# Refining a nanobody against a SipL SPOCS domain protein

The target is a SipL SPOCS domain-containing protein from Clostridia, possibly just one domain of it. The site considered here combines β-strands with neighbouring loops, one of them rich in proline.

Target sequence: MPLIKTEVVVGEASTEVLLVTDTITFATPVYEVLQEEVKIKVTDCYVCTDKVIFNGEAQKNIVYKAPPDPYTGEGVVVYHELTLPFAGFVNVPGALPGDQCQVVSASVKDSTVLIPITKDALGHILTAKQKMVAEIKIKVVRTEQITIASRDPKFRPLGEEE

Starting nanobody: EVQLVESGGGLVQAGGSLRLFCAASGFTLDNYYFAWLRQAPGKRREWVALIYPSGHAYYADSVKDRFTISRDNAKNTVSLQMNSLKPEDTAIYFCARISRRDDALWGQGTQVTVSS

Predicted complex (target, then binder):
């Protein structure tokens, strides 16, 4: 009877992490925010008894217009990037040290709008902050050897042919 | 090897003047926008000035009428003339190239210390 090496799922669970930016300082005054994007990445995970501990990063990108040139009327679209590290854990009953963690998904679930802290005299944002909630889903797997039973010629699975 | 290098910082008495320079290497000033920001000890970095490709400038309220940002495409430099300096102007000053696709390109900063 053949032995195979396979991954067996021990468990899968989700958790939420609150992310709070430090003060965001823009390189120019913000005339208008055009787009915001957040990517959540788990950078490492570690399996403990009945839980997984993890670290990650939120990569936030803000696309905005600086105040238009009052002489030419031309504006510039400005790109601002920041990285927000985070850590957390999720309970996974049955997990043991030596098991492997796999990230099933990592994404932003909720976010505040940009919250202005300071503005210039014309009301353009100079500094801001933001809060976000990340949802992290982790799967724990274990490598096992299993024996695959030989197929009895008398019994054939549905859909098998000659 | 694309970089910005600030220079011209130093110690100056209140009421004095100082001129900072930002030298670009590995690229030309062209149509880029440039800013100066500063960070005082124990404080957050704050925006100081912006210069457009046209040469027009925009200033923070705290430095308006005292500071002048300029660009010299021939010398590939951006500068900040600082007049009527106050102790509260003490900071590390950073030059930044504004980018539409990436975070801004920053220099290493130059220290300005204004004594009373």
């Amino acid at each position: 009877m053949p032995l195979i090496k396979t991954e067996v799922v021990v468990g899968e669970a989700s958790t939420e992490v609150l992310l709070v930016t430090d003060t965001i300082t823009f390189a120019t005054p913000v005339y208008e925010v055009l787009q915001e994007e957040v990517k959540i990445k788990v950078t490492d995970c570690y399996v403990c008894t009945d839980k997984v501990i993890f670290n990650g990063e939120a990569q936030k990108n803000i696309v905005y217009k600086a105040p238009p040139d009052p002489y030419t009327g031309e504006g510039v679209v400005v790109y601002h990037e920041l990285t927000l590290p985070f850590a957390g854990f999720v309970n996974v009953p049955g997990a043991l040290p030596g098991d492997q963690c796999q990230v099933v998904s990592a994404s932003v679930k909720d976010s505040t709008v940009l919250i202005p802290i300071t503005k210039d005299a014309l009301g353009h944002i100079l500094t801001a902050k933001q809060k976000m909630v990340a949802e992290i889903k982790i799967k724990v797997v274990r490598t096992e050897q299993i024996t695959i039973a030989s197929r009895d010629p008398k019994f054939r699975p549905l859909g098998e042919e000659e | 090897e694309v970089q910005l290098v600030e220079s011209g910082g130093g110690l100056v008495q209140a009421g004095g003047s100082l001129r900072l320079f930002c030298a670009a290497s590995g690229f030309t000033l062209d149509n880029y926008y440039f800013a100066w920001l500063r960070q005082a000890p124990g404080k957050r970095r704050e925006w100081v000035a912006l210069i457009y490709p046209s040469g027009h400038a925009y200033y923070a309220d705290s430095v308006k009428d005292r500071f002048t940002i300029s660009r010299d495409n021939a010398k590939n430099t951006v500068s900040l003339q600082m007049n009527s300096l106050k102790p509260e102007d003490t900071a590390i000053y950073f030059c930044a190239r504004i980018s539409r696709r990436d975070d801004a390109l920053w220099g290493q900063g130059t220290q300005v210390t204004v004594s009373s």

Nothing here is measured: the structures are predicted, and every binding outcome is inferred from them. Residues are numbered sequentially along each chain, not by an antibody scheme.

At the start, the binder's second complementarity-determining loop (CDR2) meets the target's Pro67–Pro70 loop. CDR3 lies along the target's Val76–Glu81 strand, and framework residues cover the target's Thr23–Pro29 stretch.

## Step 1: D103Y

The D103Y variant is predicted to be a stronger binder than the starting design. In CDR3, Asp103 touches the target's Glu81 and hydrogen-bonds to its backbone. Tyr103 lies against the target's Tyr79, His80 and Glu81 and bonds to Asn61 and Glu81. The binder's Arg101 also gains contacts with Val77 and Tyr79 on that strand. Broader packing and the removal of one of two neighbouring negative charges may both help. The replacement is kept.

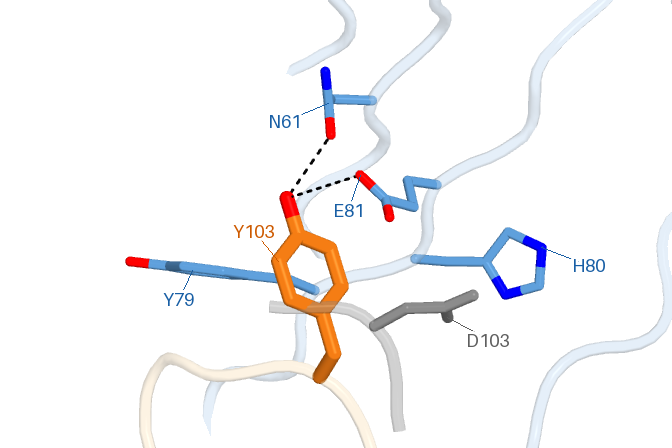
D103Y beside the target's Asn61, Tyr79, His80 and Glu81, with the old side chain gray, the new one orange and target residues blue. Here and below, any dashes link polar atoms that lie close in one sampled model; only those that persist from model to model count as bonds in the text.

## Step 2: R101T

The modelled complex bearing R101T is likely far looser than that of the best design so far. Arg101 in CDR3 pairs its backbone with the target's Val77 and rests against Val77 and Tyr79. Thr101 only grazes Tyr79, and the binder's Asp102 loses its backbone bond to that residue. A short, β-branched side chain may unsettle CDR3's pairing with the strand.

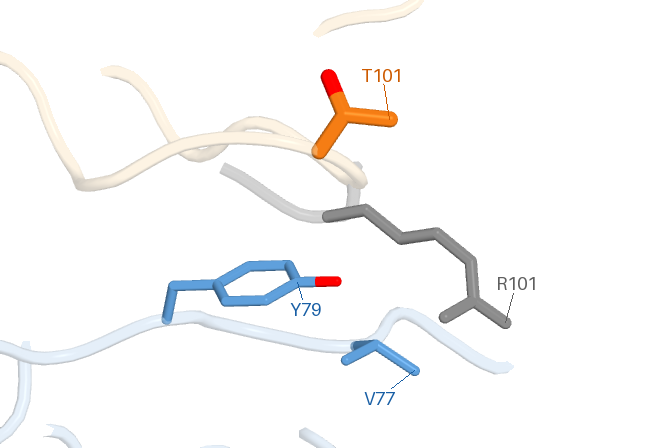
R101T beside the target's Val77 and Tyr79.

## Step 3: S54I/I98N

The computed verdict on S54I/I98N is greatly reduced binding. Ser54 in CDR2 hydrogen-bonds to the target's Asp69, while Ile98 in CDR3 sits against the target's Ala27, Thr28 and Val78. The variant cannot be placed reliably on the target. Either the lost hydroxyl or a polar amide in a largely nonpolar patch could be responsible.

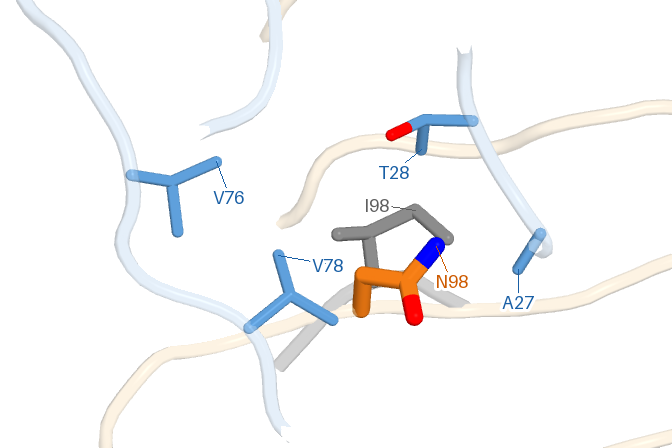
I98N, laid onto the earlier design's pose, near the target's Ala27, Thr28, Val76 and Val78.

## Step 4: Y33N

Comparing Y33N with the best design so far, the predicted advantage goes to the existing design. Tyr33 in CDR1 leans on the target's Val76 and bonds to the backbone of Glu74. Asn33 scarcely reaches Val76, and a small polar amide probably makes a poor neighbour for that hydrophobic residue.

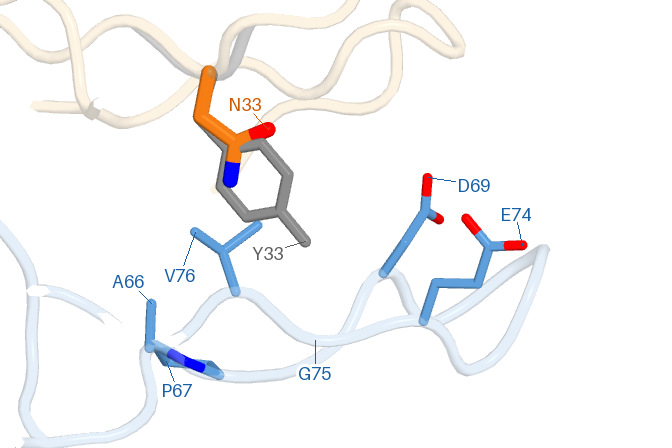
Y33N near the target's Ala66, Pro67, Glu74 and Val76.

## Step 5: Y52W/R100N

The expectation is that Y52W/R100N strengthens binding. In CDR2, Trp52 covers the target's Pro67–Pro70 as tyrosine does, keeping the hydrogen bond to Pro67's backbone but not Pro68's. In CDR3, Asn100 trades arginine's salt bridge with the target's Glu74 for a bond to Val77's backbone. The binder's Tyr33 and Ser54 gain bonds to the proline-rich loop, though some contacts elsewhere disappear. Neither replacement can be credited alone, and both are carried forward.

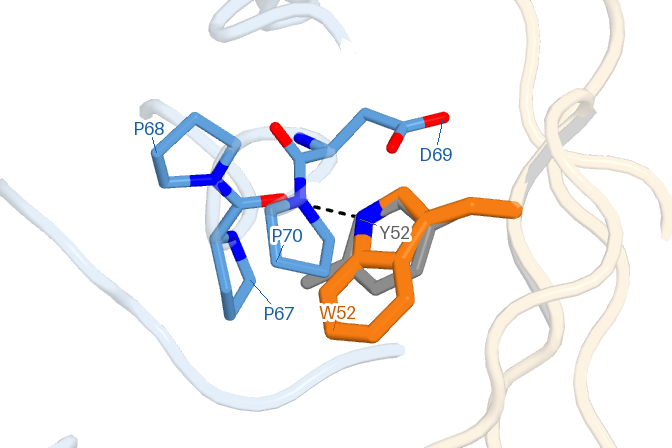
Y52W against the target's Pro67, Pro68, Asp69 and Pro70.

## Step 6: Y103F

The Y103F variant is predicted to bind about as well as the best design so far. Phe103 loses the hydrogen bonds to the target's Asn61 and Glu81 but still lies against Tyr79, His80 and Glu81. This suggests that the hydroxyl adds little. With no gain, Tyr103 stays.

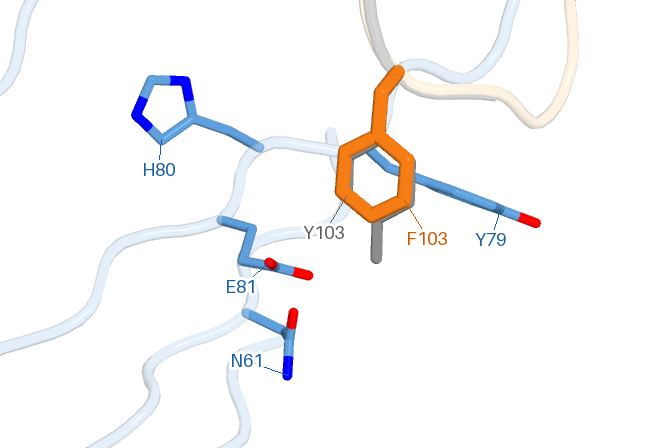
Y103F beside the target's Asn61, Tyr79, His80 and Glu81.

## Step 7: A35G/Y103S

With A35G/Y103S, the modelled complex is likely much looser than with the best design so far. Ala35 in CDR1 brushes the target's Ala27, whereas glycine makes no consistent contact. Ser103 retains only a faint touch on the target's Tyr79. Lost packing is a plausible cause, but glycine could also loosen the binder's own structure.

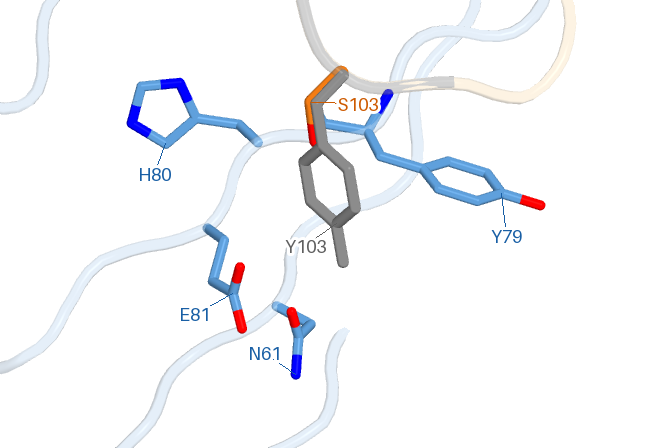
Y103S beside the target's Asn61, Tyr79, His80 and Glu81.

## Step 8: W52Y/H56Y

The computed verdict on W52Y/H56Y is essentially unchanged binding. Tyr52 keeps the bond to the target's Pro67 but does not cover Pro70. Also in CDR2, Tyr56 meets the target's Pro70 and Tyr71 just as histidine does. Either pair of rings seems to suit this loop, although opposing effects could be cancelling. Neither replacement is kept.

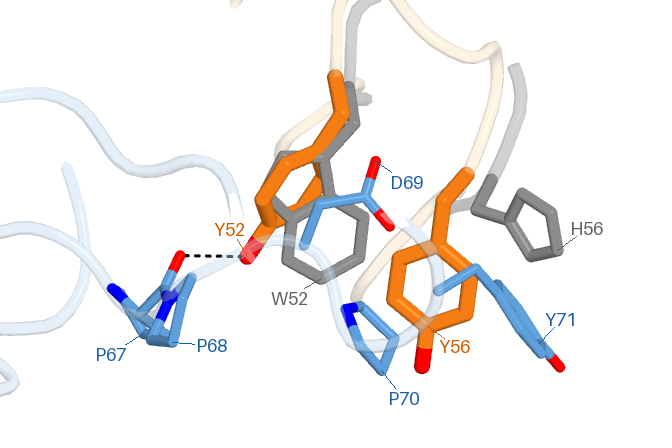
W52Y/H56Y along the target's loop from Pro67 to Tyr71.

## Step 9: Y33L

Y33L against the best design so far is a predicted tie. Leu33 keeps contact with the target's Val76 but gives up Ala66 and the bonds to the Pro67 and Glu74 backbones. Those bonds appear dispensable, perhaps offset by new contacts from the binder's Leu50 and Arg101. Tyr33 stays.

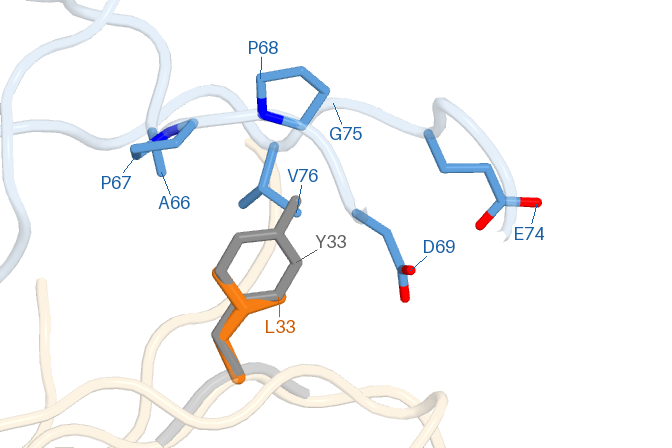
Y33L near the target's Ala66, Pro67, Glu74 and Val76.

## Step 10: S54T

S54T is expected to weaken binding sharply. Thr54 still hydrogen-bonds to the target's Asp69 but loses serine's backbone bond to it and the contact with Tyr71. Farther away, the binder's Asn100 and Asp102 lose their bonds to the target strand. The added methyl group may crowd the loop and shift the whole binder.

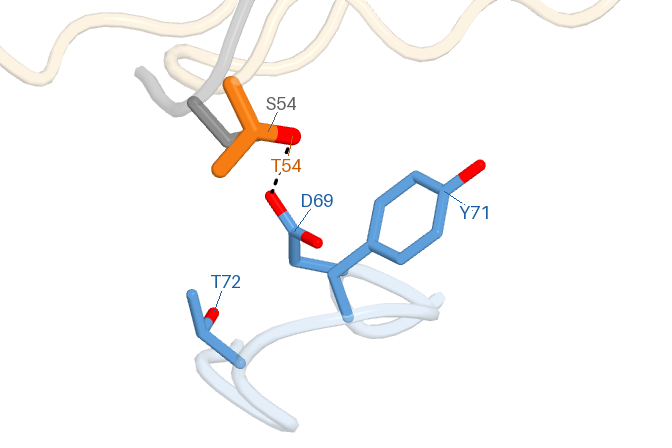
S54T beside the target's Asp69, Tyr71 and Thr72.

## Step 11: Y103V

In predicted binding, the Y103V variant is about level with the best design so far. Val103 touches the target's Tyr79 and Glu81, without tyrosine's hydrogen bonds or its reach to His80. Modest nonpolar packing apparently suffices, even without a ring. Valine is not adopted.

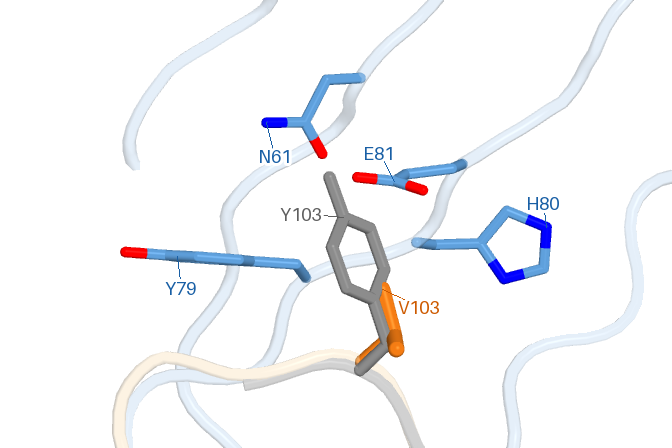
Y103V beside the target's Asn61, Tyr79, His80 and Glu81.

## Step 12: N100D

The complex bearing N100D is predicted to be looser than that of the best design so far. Asn100 rests on the target's Val76 and bonds to Val77's backbone, whereas Asp100 merely skims Val77–Tyr79. Aspartate's side chain cannot donate a hydrogen bond as asparagine's and arginine's can, and the target's Glu74 may repel its charge.

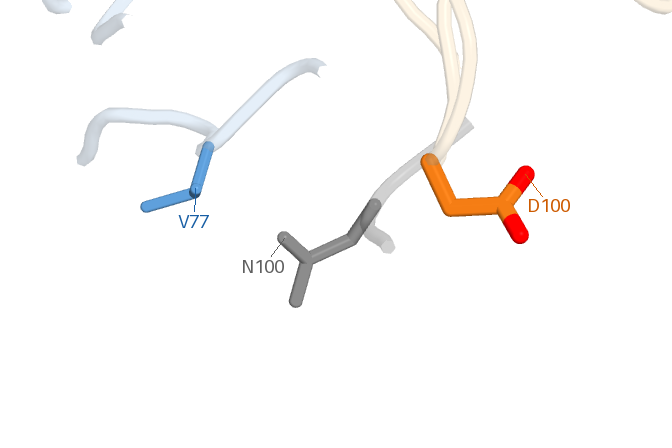
N100D near the target's Val77, with the old binder laid onto the new pose.

## Step 13: Y33V

For Y33V, the computed verdict is little change in binding. Val33 hardly reaches the target's Val76, much like Asn33 in step 4, so that contact does not explain their different outcomes. Hydrophobic character may matter, though the two are tested in different parent designs. Tyr33 remains.

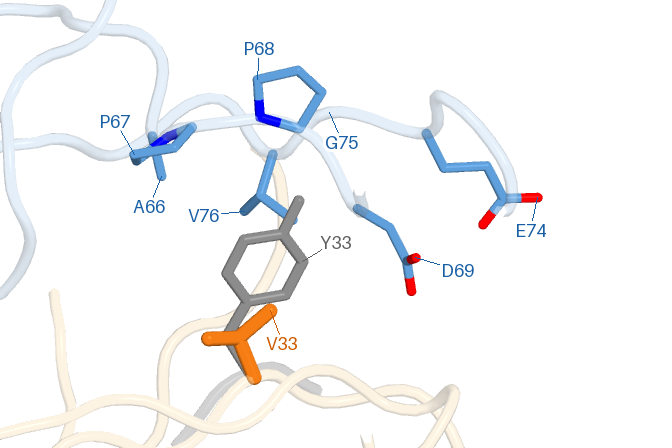
Y33V near the target's Ala66, Pro67, Glu74 and Val76.

## Step 14: Y58W/A104Q

Between Y58W/A104Q and the best design so far, the existing design has a large predicted advantage. Tyr58 in CDR2 sits against the target's Pro29 and hydrogen-bonds to Asp120, while Ala104 in CDR3 lightly touches the target's Ala27 and Tyr79. No trustworthy arrangement emerges for the variant. Both new side chains are larger, so either might cause crowding.

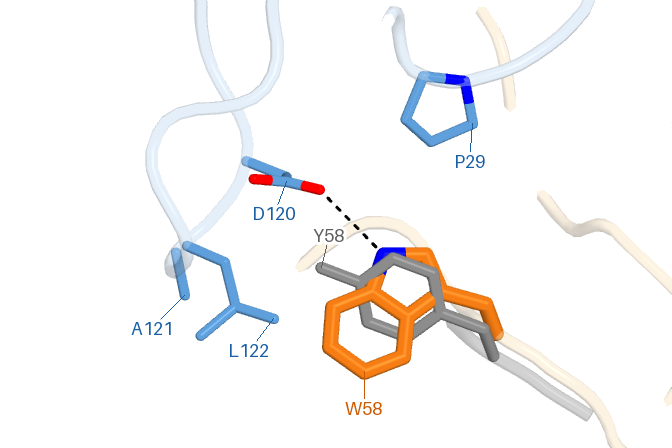
Y58W near the target's Pro29, Asp120, Ala121 and Leu122.

## Step 15: W52V

The prediction is that W52V greatly weakens binding. Trp52 spans the target's Pro67–Pro70 and bonds to Pro67's backbone, but with valine the binder's placement becomes uncertain. Aromatic rings stack well on prolines, and valine probably lacks the broad face that tryptophan and tyrosine both offer.

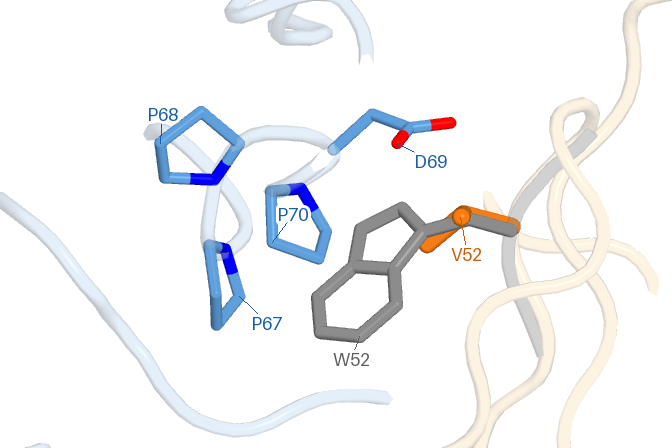
W52V, laid onto the earlier design's pose, beside the target's Pro67–Pro70.

## Step 16: Y33V/R101Y

The Y33V/R101Y variant is predicted to bind much like the best design so far. Val33 again only grazes the target's Val76. Tyr101 preserves the backbone pairing with the target's Val77 and lies against Val77 and Tyr79. Since Y33V alone is about neutral, arginine's charge seems unnecessary when another large side chain takes its place. Neither replacement is kept.

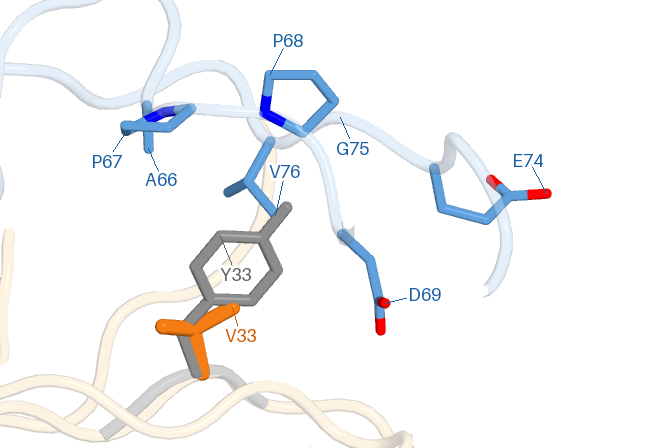
Y33V near the target's Ala66, Pro67, Glu74 and Val76.

## The final design

The best design overall carries Y52W/R100N/D103Y, from steps 1 and 5. It is predicted to bind far better than the start, and its interface is modelled with confidence.

Final sequence: EVQLVESGGGLVQAGGSLRLFCAASGFTLDNYYFAWLRQAPGKRREWVALIWPSGHAYYADSVKDRFTISRDNAKNTVSLQMNSLKPEDTAIYFCARISNRDYALWGQGTQVTVSS

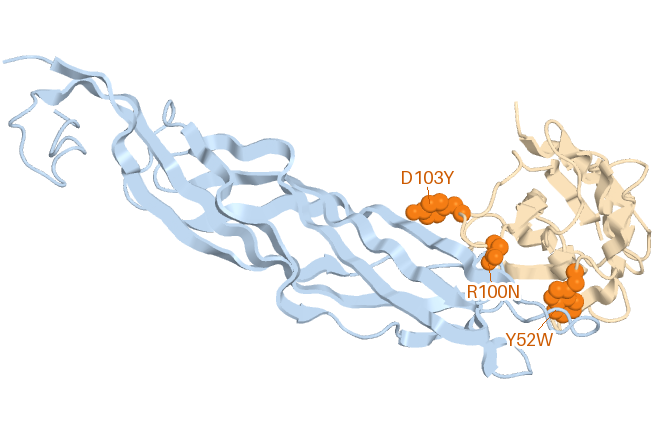
The whole final complex, with the target pale blue, the binder pale orange and side chains that differ from the start as orange spheres.

## What this target wants from a binder

Along the target's Val76–Glu81 strand, the predictions favor a CDR3 that pairs backbone to backbone through binder positions 101 and 102. Position 101 does better with a large side chain, arginine or tyrosine, than with threonine. Position 100 prefers asparagine to aspartate. Position 103 favors nonpolar surface from tyrosine, phenylalanine or valine, rather than aspartate.

At the target's proline-rich loop, the predictions favor an aromatic ring at binder position 52 and a small serine at 54. Valine at the first and even threonine at the second are heavily penalized. Binder position 33 accepts tyrosine, leucine or valine, while asparagine is best avoided.

The binder's Ala35, Tyr58, Ile98 and Ala104 are sensible to keep, although their replacements fare poorly only in pairs that cannot be disentangled. Its framework contacts, from Leu37, Arg44, Arg45, Trp47 and Trp106, complete the predicted interface but remain untested.